A minibinder for an archaeal ArsR family regulator

A tryptophan on a helix near the end of the chain was the landmark of this site, which combined aromatic and aliphatic side chains with several charged ones. The target was an ArsR family transcriptional regulator from a Candidatus Bathyarchaeota archaeon, and the binder was a three-helix protein of 85 residues.

Target sequence: MSETLYPYIVFLPAKRKQKVLRAIFGSKVPIDILKFSIDQGISEKIYQKNLIESLSYSNKTVISHLKTMTDLGILKENMEKIESDSRIVWMKYYVLSDLGKWFALLLAKENALSRDEKAEIVRSVFRSYVKWVKELSEKLHVNKEILRDIFLKEMK

Starting binder sequence: SKRRLRVFKRVLRRMLKVVIETFRENGDGLSKEEVEENIKIAREIFDFYFKKAEEYDKNDNPSGQSFVFFLALNFALYVVAKFEQ

A model of the two together, with the target as the first chain:
Amino acid sequence: MSETLYPYIVFLPAKRKQKVLRAIFGSKVPIDILKFSIDQGISEKIYQKNLIESLSYSNKTVISHLKTMTDLGILKENMEKIESDSRIVWMKYYVLSDLGKWFALLLAKENALSRDEKAEIVRSVFRSYVKWVKELSEKLHVNKEILRDIFLKEMK
Amino acid sequence: SKRRLRVFKRVLRRMLKVVIETFRENGDGLSKEEVEENIKIAREIFDFYFKKAEEYDKNDNPSGQSFVFFLALNFALYVVAKFEQ
């Protein structure tokens, strides 16, 4: 039992995290998309073309789940202009959001994530939590400097 | 948007279903009354999540919607982790 990991021990899945996520998404396709991201690197651009070529689902199925994951805030959709041989090609790609990186941590096999990737995920989760606490403090008129001082003392 | 809210509601319903099924299938050591109380509490918590998702959608606050999704997901994973031992 590791106390340093366990502000989130309550949220960590037992041995059934993939089955739970499959039930929640209604499909294994989002899980395979997240695994693709883990395998290439969680900060890398997920080009739609490369994903479709890598997975054994129909183009429509992959695109539909990419849209769903974007709607849920797991992915962020982007377009990239590439000029080649006097031609302009627009490439659609996705990147993991902070929430998406949390999913990568849940799904990653032991040693699938580098130390730097794990640190990025921790920062991403922390950033999301801080934004939520900030919003709550503003609604309840709590002085944010007090919250910052509490945080600094707890992190020592 | 209408599509984003529909997608959020669908996933929240599935999360609630997972929670309810977990309580019912893993109620060893709990009375029927205790299981039903846990389910009642879960429904109340998810009603709150549904309301917040709608509120954030009306206010064009996708960050708030994602955070509600994050909270609901972690709650569902907690229930599964605690009760499926």

All structures and outcomes were computed rather than measured, with each effect judged by comparing predicted interfaces. At the start, binder helix 1 lay against target Ile24, Phe25, Asp71 and Leu72. Helix 3 ran from the target's landmark Trp132 past Leu99, Trp102 and Phe103 to Val20 and Leu12. Each mutant was made from, and compared with, the best design so far, called the incumbent.

Mutant 1. Phe8Leu was predicted to bind better than the starting design and became the incumbent. In helix 1, Phe8 had rested against target Leu72, whereas the smaller leucine only grazed it. At the far end of the interface, binder Val80 reached target Leu12 and binder Glu84 gained a backbone hydrogen bond to target Arg16, while binder Leu77 left target Leu106. The benefit may have come from a resettling of the binder, since the local contact did not explain it.

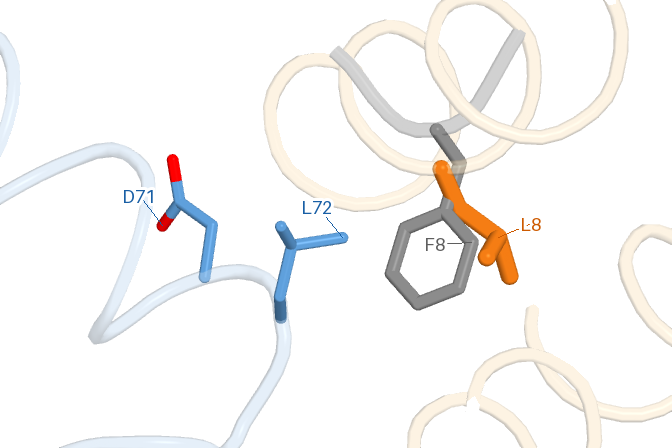
Phe8Leu beside target Asp71 and Leu72, with the old side chain in gray, the new one in orange and target residues in blue. Here and below, any dashes link polar atoms that lie close in one sampled model; the text counts only contacts that most of the models share.

Mutant 2. Within the binder, the Leu77Lys and Ala81Val changes greatly decreased predicted affinity, and both were dropped. In helix 3, Leu77 had touched target Leu12 and Val20, and Ala81 had also met Leu12. The mutant could not be placed reliably on the target. Burying a charged lysine in this nonpolar patch was a likely cause, although crowding by valine could not be excluded.

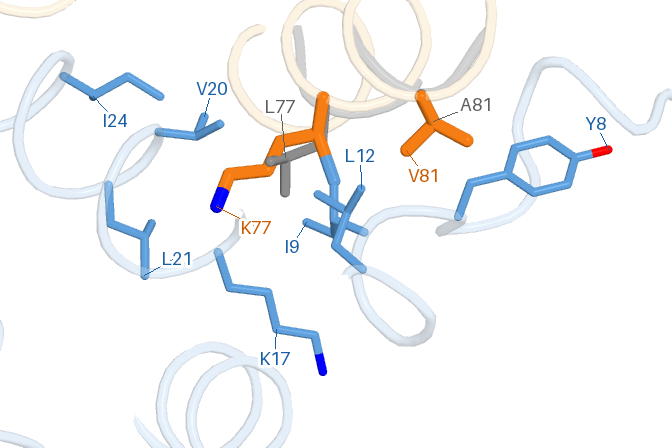
Leu77Lys and Ala81Val among target residues including Ile9, Leu12, Lys17 and Val20.

Mutant 3. Under Arg10Gln and Leu73Arg, modelled binding was far worse, and the incumbent stood. Arg10 in helix 1 had only brushed target Thr68, but Leu73 in helix 3 had nestled among target Leu21, Trp102 and Phe103. No dependable binding arrangement emerged. Those hydrophobic neighbours offered little to compensate an arginine's charge, making Leu73Arg the stronger suspect, though neither change was tested alone.

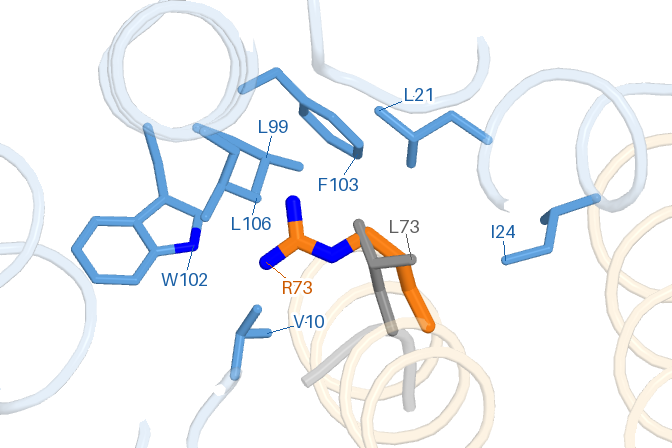
Leu73Arg among target residues including Leu21, Ile24, Trp102 and Phe103.

Mutant 4. As a result of Met15Ala and Asn59Glu, predicted affinity was gained, and both were carried forward. In helix 1, alanine preserved methionine's contact with target Ile24 using a much shorter side chain. In helix 2, Asn59 had skimmed target Lys139, while its replacement lay near the similarly charged target Glu135. Binder Tyr78 picked up target Leu5, and the contacts gained in mutant 1 disappeared. This mixed picture gave no clear reason for the improvement and credited neither change individually.

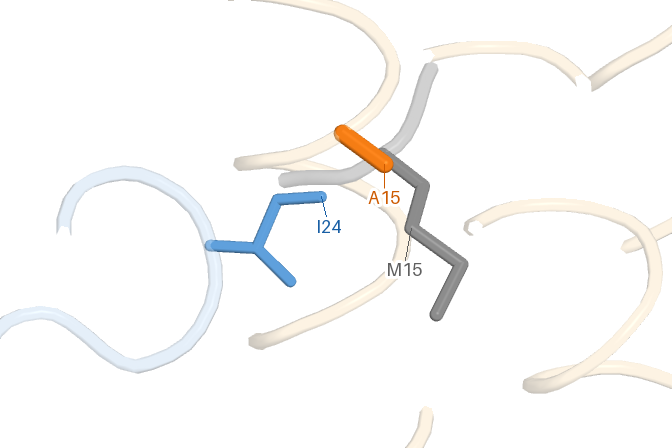
Met15Ala beside target Ile24.

Mutant 5. Versus the incumbent, the Leu73Val variant was predicted to be the stronger binder and took its place. Leucine had contacted target Leu21, Trp102 and Phe103; valine kept Phe103 and met Ile24 instead of the others. Binder Phe69 also reached target Ile24, although binder Arg14 lost a hydrogen bond to that residue's backbone. Unlike arginine, valine kept the position nonpolar, and its shorter reach may have let helix 3 sit more comfortably.

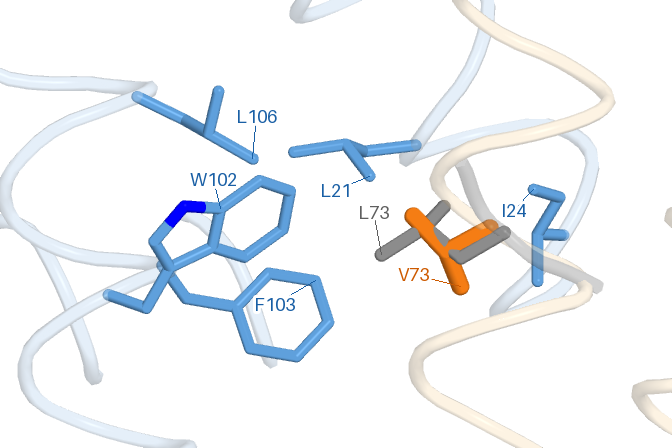
Leu73Val with target Leu21, Ile24, Trp102, Phe103 and Leu106.

Mutant 6. Arg3Glu with Val11Trp came out far worse than the incumbent in the prediction and was discarded. In helix 1, Arg3 had lain against target Lys67 and formed a salt bridge with target Asp71, whereas glutamate found no lasting partner. Val11 had touched target Leu72, and tryptophan spread onto target Phe25, Thr68 and Ile74 as well. Meanwhile, binder Val7 lost target Asp71 and binder Phe69 lost target Ile74. The large ring may have displaced its neighbours, but this mutant could not separate that from the charge reversal.

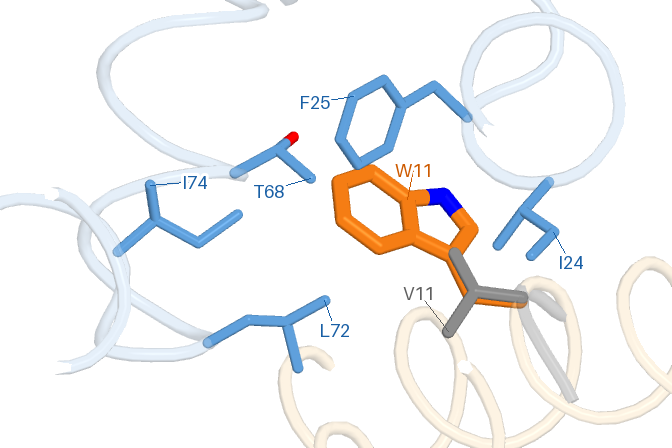
Val11Trp with target Ile24, Phe25, Thr68, Leu72 and Ile74.

Mutant 7. The Arg4Ala change did not appreciably alter predicted affinity and was not kept. In the incumbent, this helix 1 arginine leaned against target Asp71 without a salt bridge, and alanine maintained the contact. The long side chain and its positive charge therefore seemed to contribute little, despite the acidic neighbour.

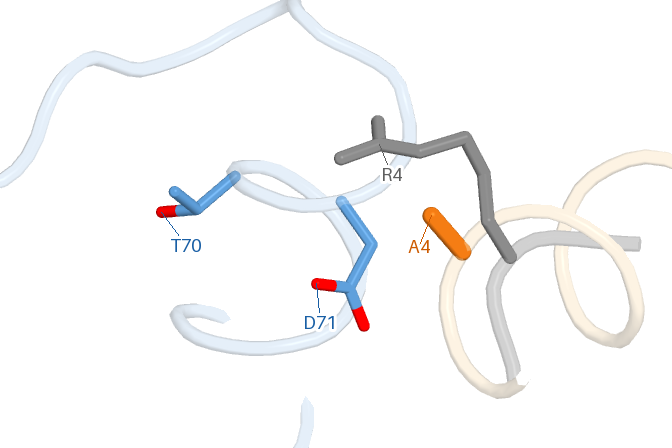
Arg4Ala beside target Thr70 and Asp71.

Mutant 8. Under Leu77Phe, computed binding was essentially unaffected, so leucine stayed. It already contacted target Ile9, Lys17, Val20 and Leu106 from helix 3, and phenylalanine retained these while adding target Leu21. The patch apparently had room for a larger hydrophobic group without rewarding it. That tolerance was consistent with charge having been the problem in mutant 2.

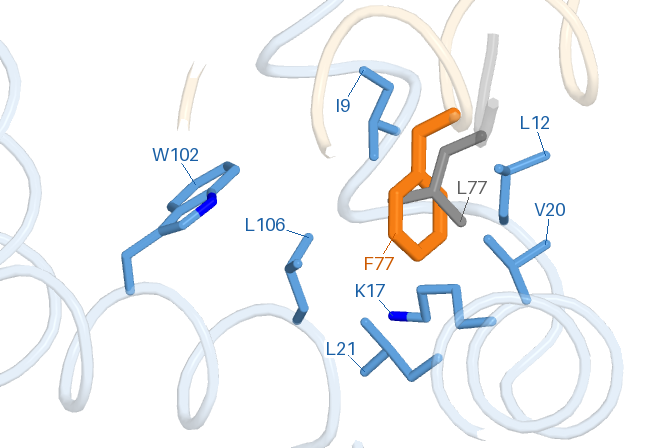
Leu77Phe among target residues including Ile9, Lys17, Val20, Leu21 and Leu106.

Mutant 9. With Arg3Glu alone, predicted affinity was neither gained nor lost, and the incumbent remained. The salt bridge to target Asp71 gave way to neighbouring negative charges, and binder Tyr78 slipped off target Leu5. Arginine had itself been close to the positive target Lys67, which may have offset its attraction to Asp71. The neutral result pointed to Val11Trp as the main source of the large loss in mutant 6.

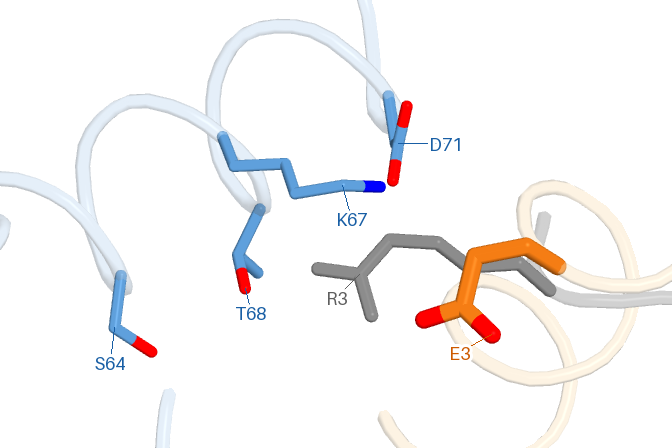
Arg3Glu with target Ser64, Lys67, Thr68 and Asp71.

Mutant 10. The Tyr78Gly variant was expected to bind about as well as the incumbent and was not adopted. Removing this helix 3 ring gave up the contact with target Leu5, leaving only a glancing approach to target Ile9. Binder Glu59 also moved away from target Glu135. The tyrosine contact appeared dispensable, even when replaced by a residue that generally destabilizes helices.

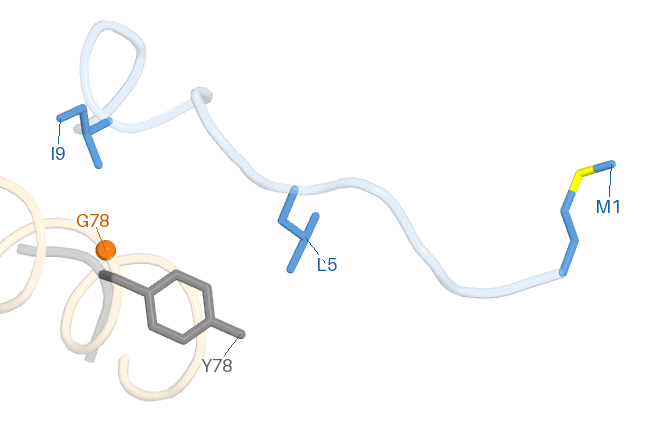
Tyr78Gly with target Met1, Leu5 and Ile9.

Mutant 11. Phe67Tyr was roughly equivalent to the incumbent in predicted binding, and phenylalanine was retained. Either ring rested against target Trp132 from the early part of helix 3, and the added hydroxyl made no new hydrogen bond to the target. Binder Glu59 again drew away from target Glu135 without evident benefit.

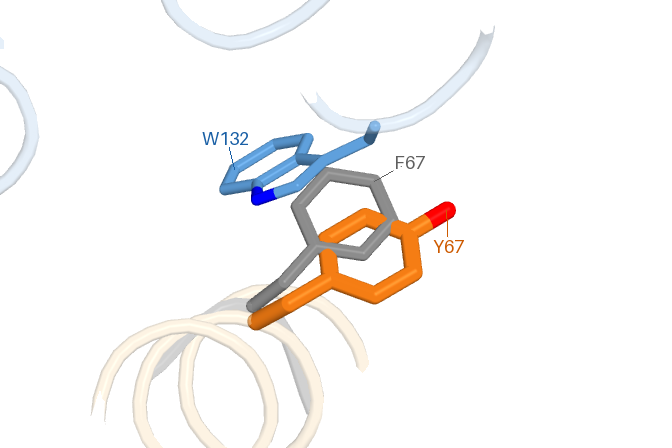
Phe67Tyr beside target Trp132.

Mutant 12. Within the binder, the Phe67Glu change left modelled affinity about the same and was set aside. Glutamate gave up the ring's contact with target Trp132 and found no replacement, while binder Phe69 lost target Ile24. The separation of binder Glu59 from target Glu135 might have compensated, but the contacts did not clearly explain the tolerance. An aromatic residue was apparently unnecessary here in this incumbent.

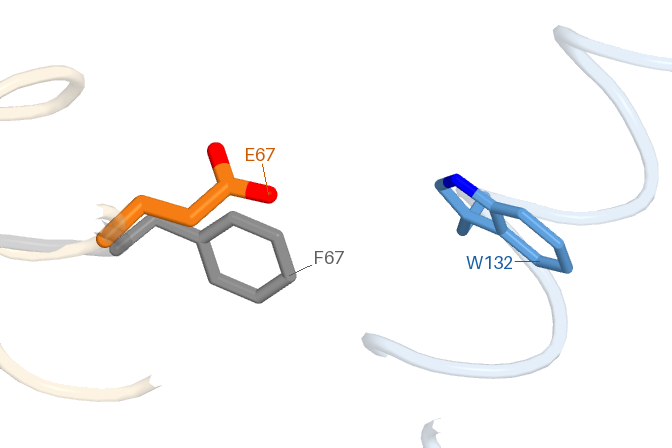
Phe67Glu beside target Trp132.

Mutant 13. Under Glu59Lys, predicted binding was much the same, and glutamate stayed. In this comparison, the helix 2 glutamate formed a salt bridge with target Lys139 while lying near the negative target Glu135. Lysine engaged neither consistently, and binder Val73 gained target Trp102. Removing an attraction and a repulsion together may have left the balance unchanged.

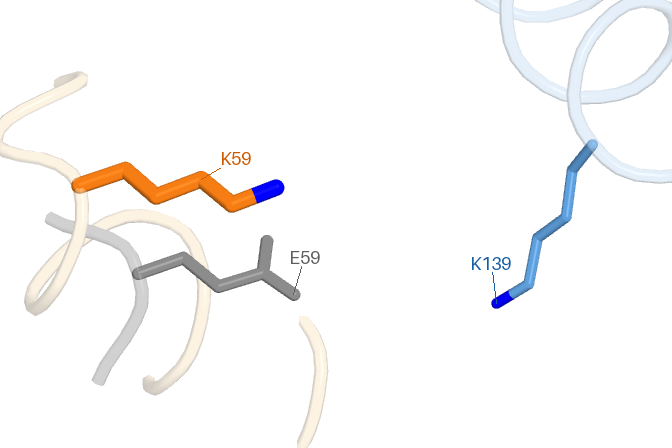
Glu59Lys beside target Lys139.

Mutant 14. As a result of Lys52Leu, predicted affinity rose, giving a new incumbent. The helix 2 lysine had held no persistent contact, whereas leucine settled against target Leu136. Binder Tyr56 met target Lys139, and binder Ser63 formed hydrogen bonds with target Trp132. Binder Phe69 and Tyr78 lost target Ile24 and Leu5, respectively. A nonpolar side chain probably suited Leu136 better than a charged one, helping this edge of the binder engage.

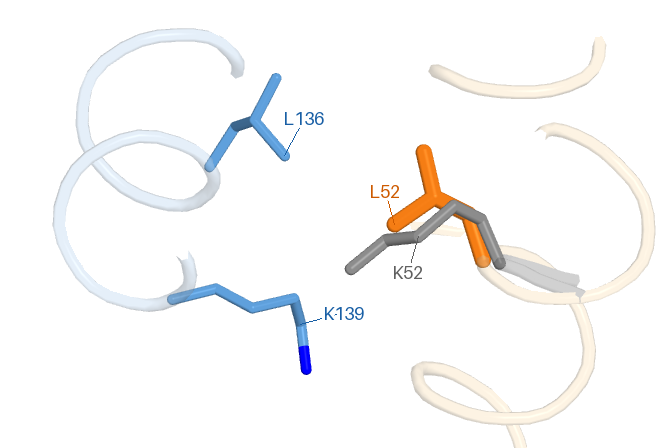
Lys52Leu with target Leu136 and Lys139.

Mutant 15. Versus the incumbent, the Thr22Val variant was predicted to be an equally good binder and was not carried forward. Neither side chain made sustained contact with the target from this helix 1 position. Exchanging a hydroxyl for a methyl away from the interface seemed immaterial, although binder Val80 acquired a backbone hydrogen bond to target Arg16.

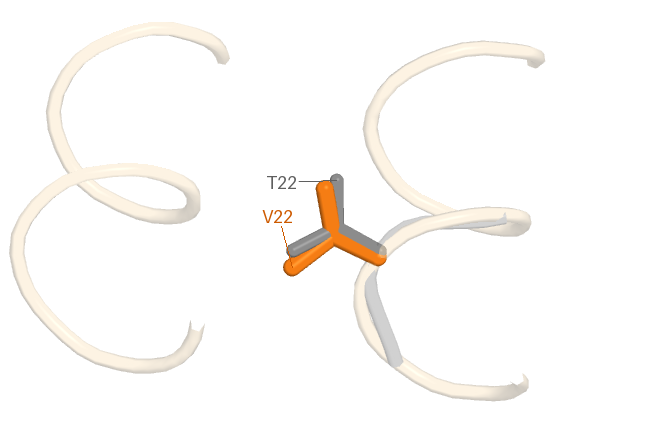
Thr22Val, with no target residue near enough to be drawn.

Mutant 16. Ile41Lys with Glu55Asp bettered the incumbent in predicted binding, and both helix 2 changes were kept. Position 41 had no regular target partner before or after. At position 55, the shorter aspartate preserved the salt bridge to target Lys139 but shed glutamate's packing against it. Binder Tyr78 regained target Leu5. These differences did not clearly account for the gain, which could have come from either change or both.

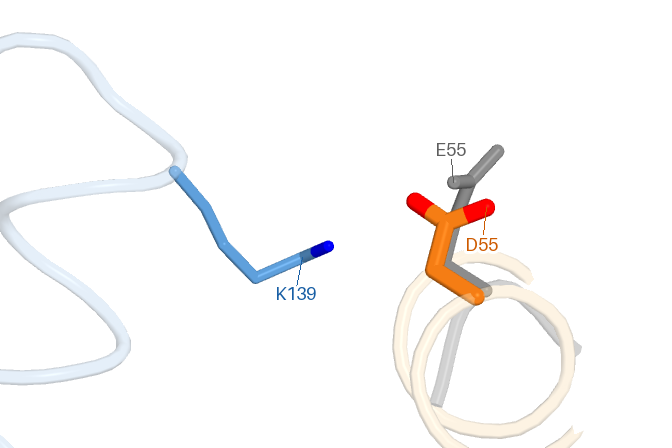
Glu55Asp beside target Lys139.

Mutant 17. The Arg14Leu change made no clear difference to computed affinity, so arginine remained. From helix 1, it had donated hydrogen bonds to the backbone of target Ile24 and Phe25 and lain against Ile24 and Gly26. Leucine kept only the nonpolar contact with Ile24. The hydrogen bonds may have offered little net benefit because water could satisfy the same groups.

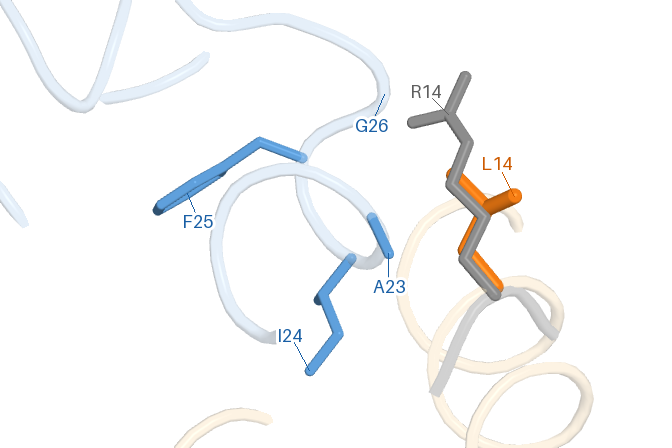
Arg14Leu with target Ala23, Ile24, Phe25 and Gly26.

Mutant 18. Under Arg3Trp, predicted binding was effectively unchanged, and the incumbent was retained. Tryptophan surrendered the salt bridge with target Asp71 without settling elsewhere on the target, and binder Val7 also lost Asp71. Together with Arg3Glu, this suggested that the position near the start of helix 1 accepted very different chemistries.

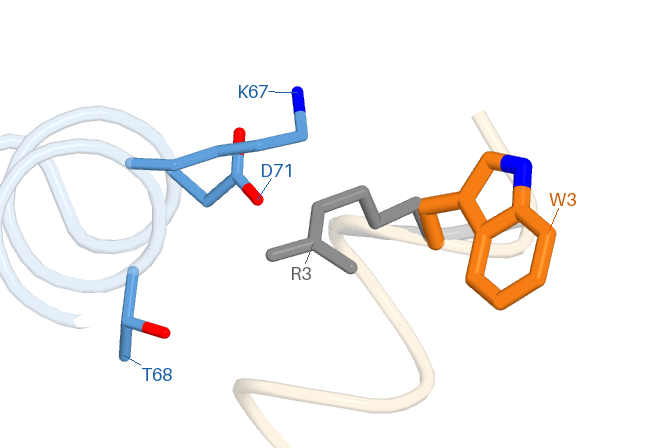
Arg3Trp with target Lys67, Thr68 and Asp71.

The best design overall was mutant 16, which was predicted to bind far better than the start and had a confidently modelled interface. It carried Phe8Leu, Met15Ala, Ile41Lys, Lys52Leu, Glu55Asp, Asn59Glu and Leu73Val.

Final binder sequence: SKRRLRVLKRVLRRALKVVIETFRENGDGLSKEEVEENIKKAREIFDFYFKLAEDYDKEDNPSGQSFVFFLAVNFALYVVAKFEQ

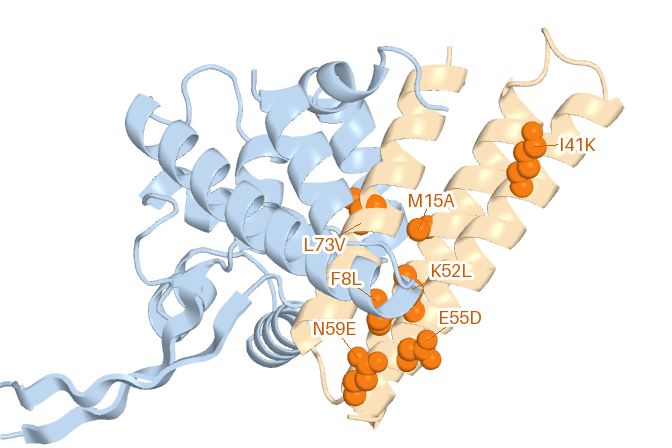
The whole final complex, with the target in pale blue, the binder in pale orange and side chains that differ from the start as orange spheres.

The predictions favored a hydrophobic face on binder helix 3. Position 73 did best with valine, against target Ile24 and Phe103, while position 77 accepted leucine or phenylalanine against target Ile9, Val20 and Leu106. Binder Phe69 and Phe70 covered the region around target Leu99, Trp102 and Phe103, although neither was varied. On helix 1, modest nonpolar side chains were favored: leucine at 8, valine at 11 and, with evidence only from a paired change, alanine at 15. On helix 2, the predictions favored leucine at 52 against target Leu136. Acidic residues at 55 and 59 paired with target Lys139, though their individual benefit was not established.

Binder positions 3, 4, 14, 22, 59, 67 and 78 each tolerated substitution, often despite losing a plausible contact. The large predicted losses all came from paired changes, but they suggested what to avoid: positive charge at binder positions 73 and 77, where the target was hydrophobic, and a bulky ring at position 11 beside target Leu72.